# Designing a minibinder for a halobacterial ASCH domain-containing protein

The target was an ASCH domain-containing protein from Halobacteria.

Target sequence: MSESDPADASANDPADLLPNDRVKQAALSGDVTQLHRGNRYGEEGDTFDIDGVTFELTEVTERKLGDMTDEDAKREGSPSLAAYKERMVEAHGGNFEWDDDADVVRHQFARVE

Starting binder: SLSPEEYLHKVEAEYMREGGVSDYDPLDFEGMVEMARENPEFYELLKRELPGLPAKERLRTALEIYKEFRRAQQQ

All structures and binding outcomes described here were predicted by computer, and none was measured experimentally.

## The binder's central loop and first helix

The first variant, Asp25Thr, was predicted to bind far more weakly than the starting design. In the binder's loop, Asp25 had formed a salt bridge with target Arg37 and a hydrogen bond to the backbone of target Gly38. Threonine is uncharged and branches close to the backbone, so it probably could not replace the carboxylate. The variant had no reliable bound structure.

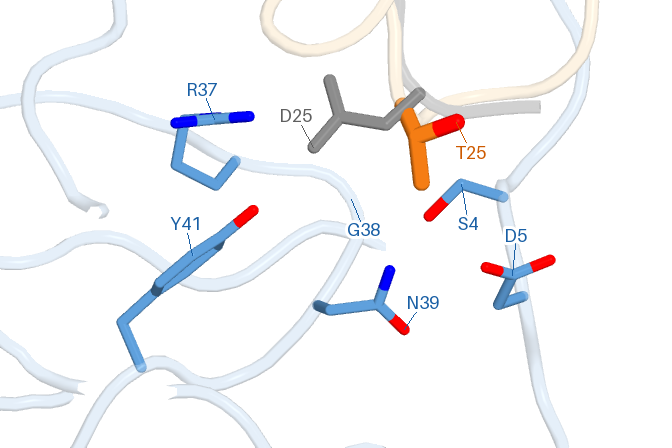
Asp25Thr overlaid on the starting pose near target Arg37 and Gly38, with the old side chain gray, the new one orange and target residues blue. In every panel, a dashed line is a polar contact in that particular model; the description keeps to bonds found in a majority of the models.

With Ala13Lys in the binder's first helix, the target was expected to find a much looser partner. Ala13 had only grazed target Asn95. A long, charged side chain may have been hard to accommodate there, but the modelled complex was too uncertain to show this.

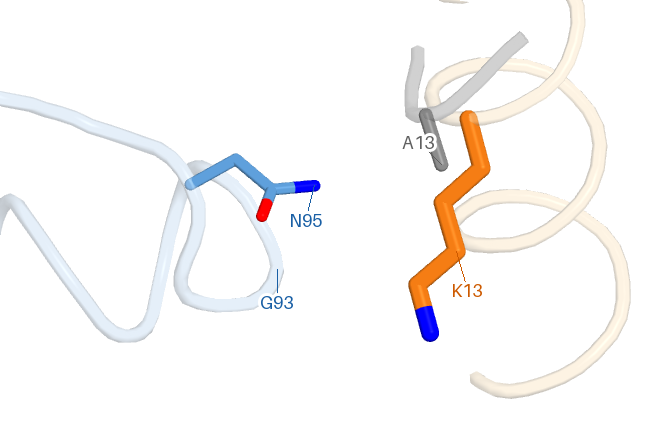
Ala13Lys near target Gly93 and Asn95.

Modelling Ser22Arg suggested far poorer binding. Ser22, in the binder's loop, had made no lasting contact with the target, and the arginine variant could not be placed with confidence. The contacts did not explain the loss.

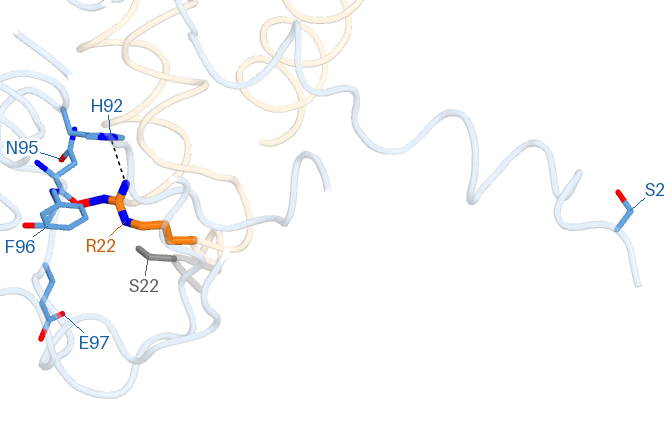
Ser22Arg near target Asn95, Phe96 and Glu97.

## The flanking helices and the segment between them

When Glu12Asp and Gln74Pro were introduced together, predicted binding weakened greatly, leaving no dependable pose. Binder Glu12 had hydrogen-bonded to target His92 and packed against target Asn95, while Gln74, in the fourth helix, had hydrogen-bonded to target Asp16. Aspartate has a shorter reach, and proline cannot donate a hydrogen bond and tends to disrupt helices. Either could have been responsible.

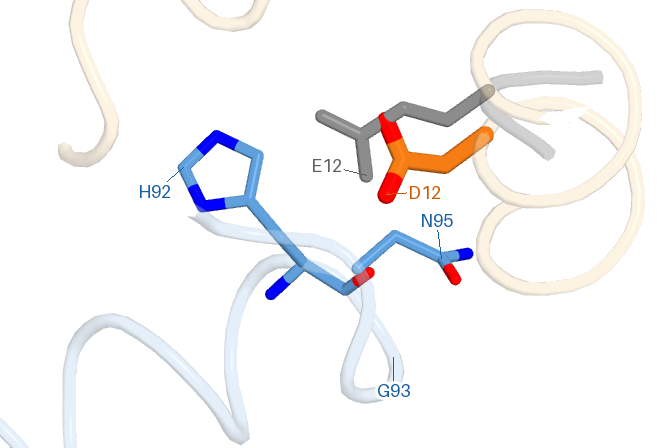
Glu12Asp near target His92, Gly93 and Asn95.

The pair Leu27Gln and Gln74Arg strengthened the predicted interaction. In the binder's second helix, Leu27 had packed against target Leu35 and Arg37. Glutamine kept the contact with Arg37 and hydrogen-bonded to the backbone of target His36. Arg74 replaced a hydrogen bond to target Asp16 with salt bridges to both Asp13 and Asp16, a good match of charge to this acidic loop. Both changes plausibly helped, though neither was tested alone. This variant became the working design.

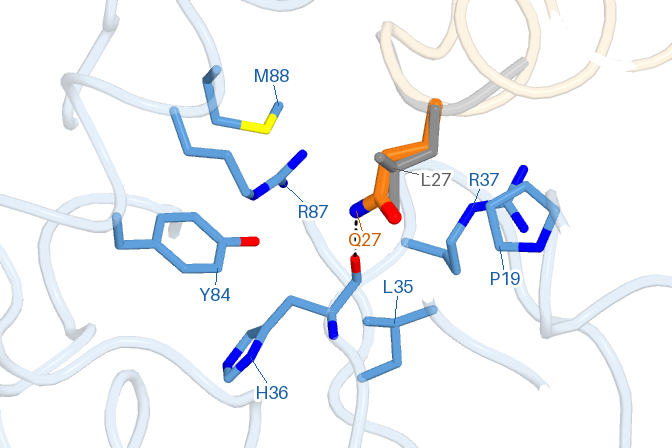
Leu27Gln near target Leu35, His36 and Arg37.

For Glu12Gly with Arg70His, the computed verdict was much worse binding. Glycine gave up the hydrogen bond to target His92 and only brushed target Asn95. In the fourth helix, His70 contacted target Pro19 and bonded to its backbone, but lacked the salt bridge that Arg70 had made with target Asp16. Binder Pro26 and Glu30 also lost hydrogen bonds to His92, and binder Asp28 lost one to target Tyr41. New packing by binder Met16, Ser22 and Tyr24 apparently could not compensate.

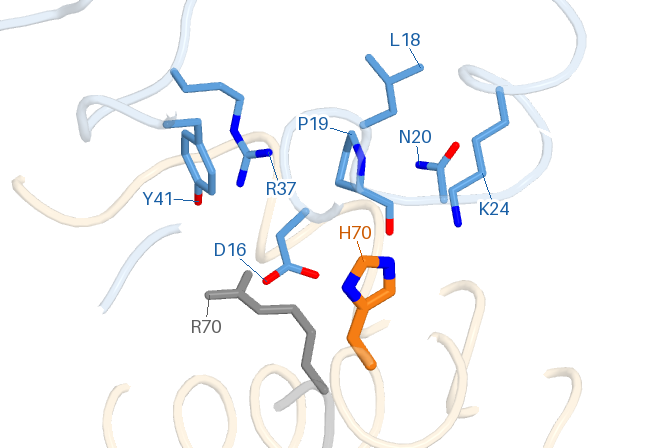
Arg70His near target Asp16, Pro19 and Arg37.

Ser22Gln gave the target a tighter predicted partner. Where serine had made no regular contact, glutamine packed against target Phe96 and hydrogen-bonded to the backbone of target Glu97, although binder Glu30 lost its hydrogen bond to target His92. Since arginine had done poorly here, length alone was evidently insufficient, and a neutral amide of intermediate reach seemed to suit the site. Gln22 joined the working design.

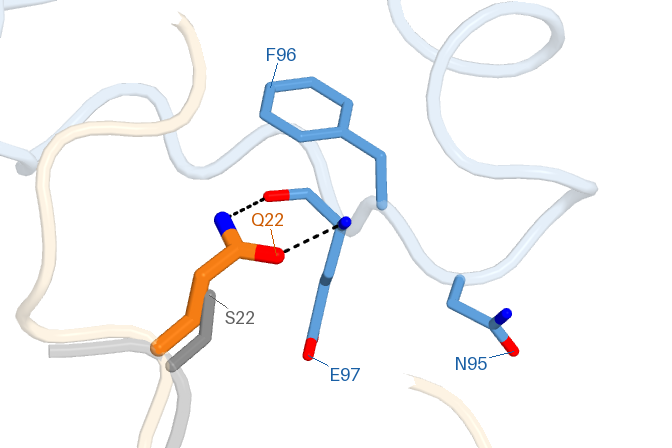
Ser22Gln near target Asn95, Phe96 and Glu97.

## Contacts around the target's Arg37, His92 and acidic loop

Calculations on Asp25Thr with Glu34Arg suggested much poorer binding and gave no trustworthy pose. Binder Glu34, in the second helix, had packed against target Asn20 and Asp21 and bonded to the backbone of Asp21, despite their like charges. Arginine might have relieved that repulsion, but Asp25Thr had already been very damaging alone, so little could be learned about position 34.

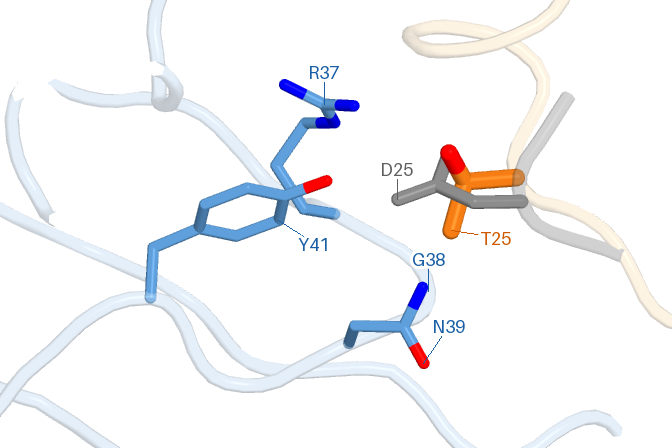
Asp25Thr overlaid on the working design's pose near target Arg37, Gly38 and Tyr41.

Introducing Asp25Asn, Phe29Leu and Arg74Ile was predicted to weaken binding sharply. Asparagine kept the shape of Asp25 but not the charge that paired with target Arg37. Leucine removed the aromatic ring that had rested against target His92, and isoleucine could not form salt bridges with target Asp13 and Asp16. With no convincing pose, the blame could not be divided.

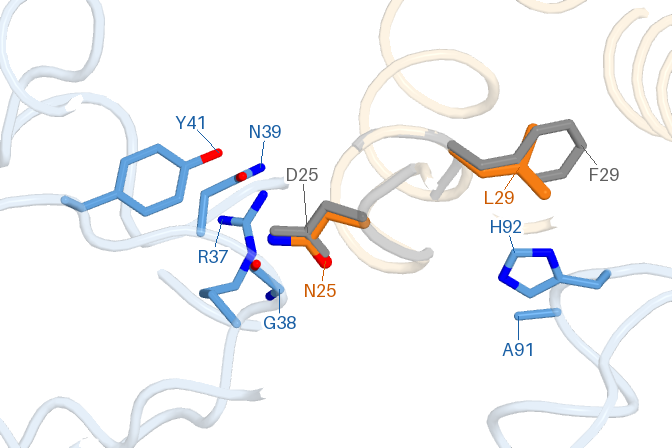
Asp25Asn and Phe29Leu overlaid on the working design's pose near target Arg37, Gly38 and His92.

Together, Glu12Met, Glu38Ala and Tyr66Ile weakened the modelled interaction. Met12 still packed against target Asn95, now joined by binder Met16, but the hydrogen bond to target His92 was gone. Binder positions 38 and 66 lost only glancing contacts with target Asp21 and Pro19, respectively. Elsewhere, binder Arg70 lost its salt bridge to target Asp16, and binder His9 its backbone hydrogen bond to Asn95. Extra packing seemed a poor exchange for these polar contacts.

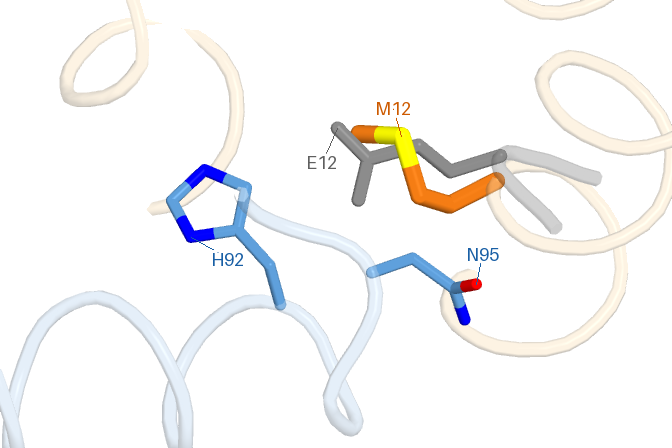
Glu12Met near target His92 and Asn95.

The prediction for Glu30Asn with Arg74Gln was far worse binding, with no well-defined complex. Binder Glu30 had paired with target Arg87, and binder Arg74 with target Asp13 and Asp16. Neutral amides thus removed charge pairs at separate parts of the interface, which probably explained the loss.

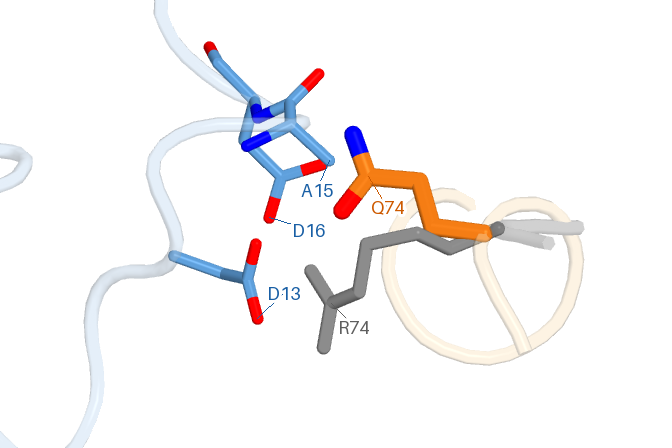
Arg74Gln overlaid on the working design's pose near target Asp13, Ala15 and Asp16.

A binder carrying Asp25Gln, Pro26His and Gln27Thr was expected to be a far looser partner, and its position on the target was uncertain. Pro26 had nestled against target Met88 and Phe96, where a larger, polar histidine might fit poorly. Gln25 lacked the charge to pair with target Arg37, and Thr27 may have been too short to reach the backbone of target His36.

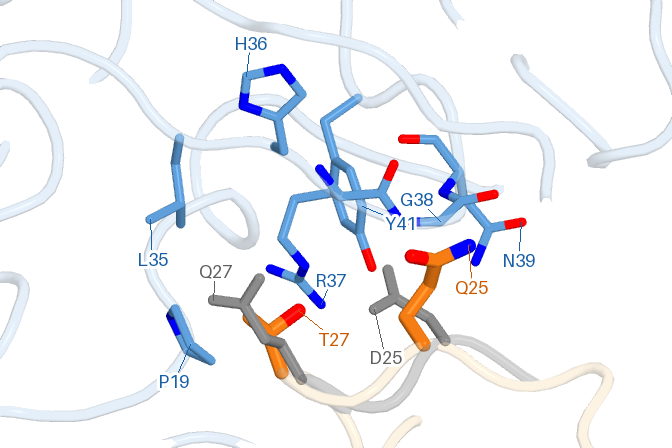
Asp25Gln and Gln27Thr overlaid on the working design's pose near target His36, Arg37 and Gly38.

## The binder's second helix

Modelling Glu34Asp suggested essentially unchanged binding. The shorter side chain hydrogen-bonded to target Asn20 and withdrew from target Asp21, giving up a backbone hydrogen bond but also escaping a like charge. Binder Glu30 regained its hydrogen bond to target His92. Gains and losses appeared to balance, and the working design kept Glu34.

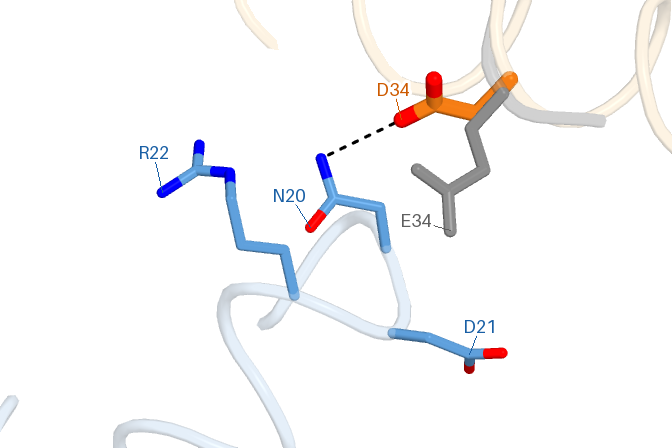
Glu34Asp near target Asn20, Asp21 and Arg22.

When Glu12Asp, Glu30Ala and Glu34Asp were combined, computed binding fell steeply and no reliable pose emerged. Because Glu34Asp had been neutral alone, suspicion fell on the other changes. Asp12 may have fallen short of target His92, and Ala30 could not pair with target Arg87.

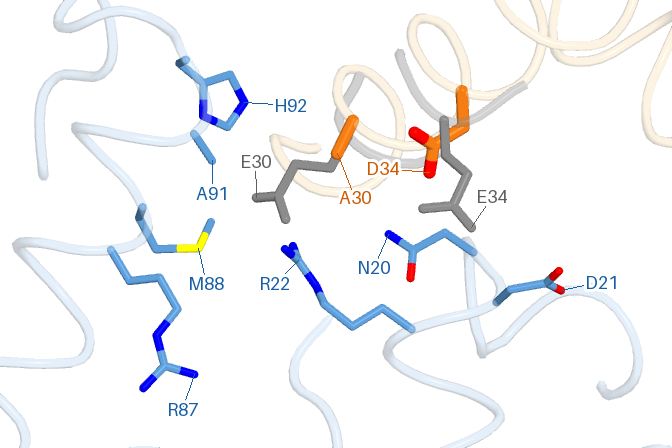
Glu30Ala and Glu34Asp near target Arg87, His92 and Asn20.

Glu30Val with Glu34Arg greatly weakened the predicted interaction, again leaving the pose unresolved. Valine removed the charge facing target Arg87 and is poorly suited to helices. Arginine put a longer, positive side chain where Glu34 had contacted target Asn20 and Asp21. Their effects could not be separated.

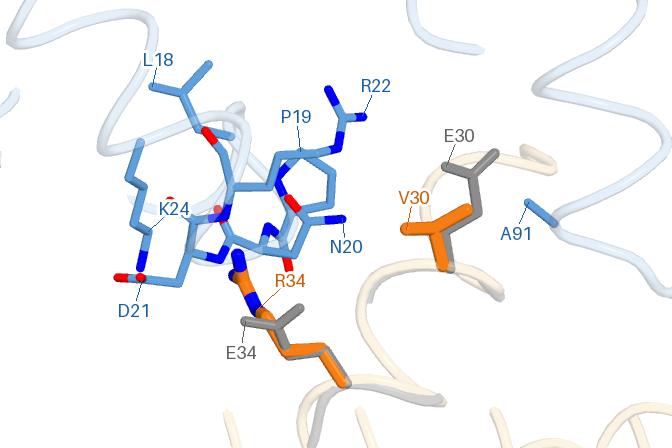
Glu30Val and Glu34Arg overlaid on the working design's pose near target Ala91, Asn20 and Asp21.

For Phe29Tyr, Glu34Asp and Lys67Leu, the computed verdict was improved binding. Tyr29 packed against target His92 as phenylalanine had, Asp34 hydrogen-bonded to target Asn20, and binder position 67 made no sustained target contact before or after. Binder Glu30 bonded to His92 again and binder Arg70 gained packing against target Tyr41, while binder His9 lost a hydrogen bond to the backbone of target Ala91. The neutral result for Glu34Asp alone suggested that Tyr29 or Leu67 contributed, but the contacts did not show how. All three changes entered the working design.

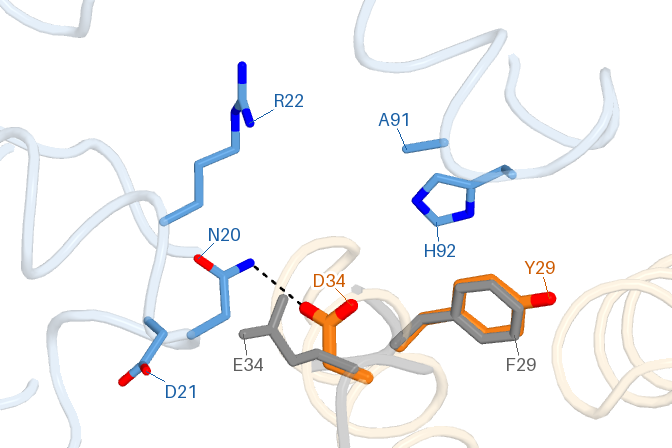
Phe29Tyr and Glu34Asp near target His92, Asn20 and Asp21.

With Ala13Asn, Tyr29Thr and Glu30Asp, the target was predicted to find a much looser partner. Asn13 only skimmed target His92 and Asn95, and Thr29 lost the ring's packing against His92. Asp30 kept its charge but no longer engaged target Arg87 or His92, suggesting that reach mattered too. Binder His9 regained its bond to target Ala91 but lost those to target Gly93 and Asn95, and new packing of binder Pro26 against His92 apparently did not make up the difference.

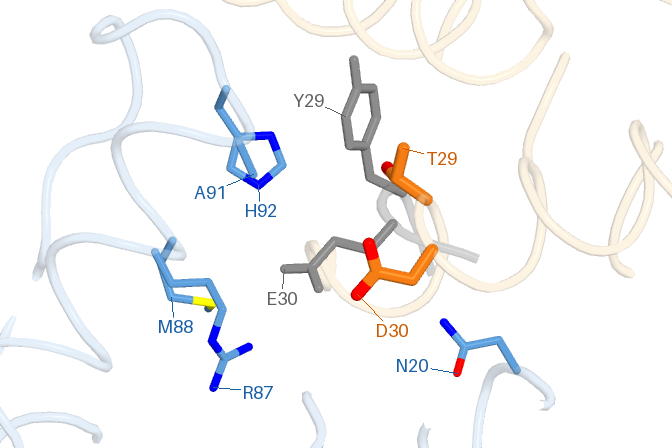
Tyr29Thr and Glu30Asp near target Arg87, Ala91 and His92.

## What the predictions favored at this interface

The best design carried Ser22Gln, Leu27Gln, Phe29Tyr, Glu34Asp, Lys67Leu and Gln74Arg. It was predicted to bind far better than the starting design, through a confidently modelled interface.

Final binder: SLSPEEYLHKVEAEYMREGGVQDYDPQDYEGMVDMARENPEFYELLKRELPGLPAKERLRTALEIYLEFRRAQRQ

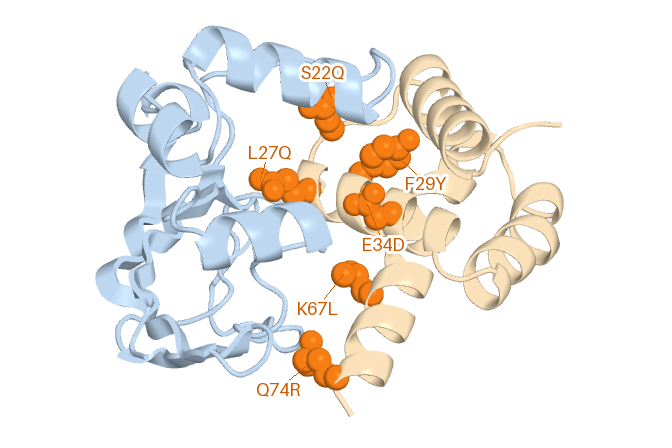
The final complex, with the target pale blue, the binder pale orange and side chains that differ from the start shown as orange spheres.

The predictions favored a binder that complemented the target's charges. Binder Asp25 and Asp28 paired with target Arg37, binder Glu30 with target Arg87, and binder Arg70 and Arg74 with the acidic loop containing target Asp13 and Asp16. Around target His92, they favored histidine at binder position 9, full-length glutamates at 12 and 30, proline at 26 and an aromatic ring at 29. Glutamines at binder positions 22 and 27 reached the target's backbone at Glu97 and His36, while either acidic residue served at position 34.

The clearest changes to avoid, each tested alone, were threonine at binder position 25, lysine at 13 and arginine at 22. Variants that shortened or neutralized Glu12 or Glu30, removed the ring at 29, or replaced Arg70 or Arg74 also had poorer predicted binding, although that evidence came only from combined changes. Overall, the models favored preserving the charge pairs and the contacts around target His92 while adding polar side chains long enough to reach the target's backbone.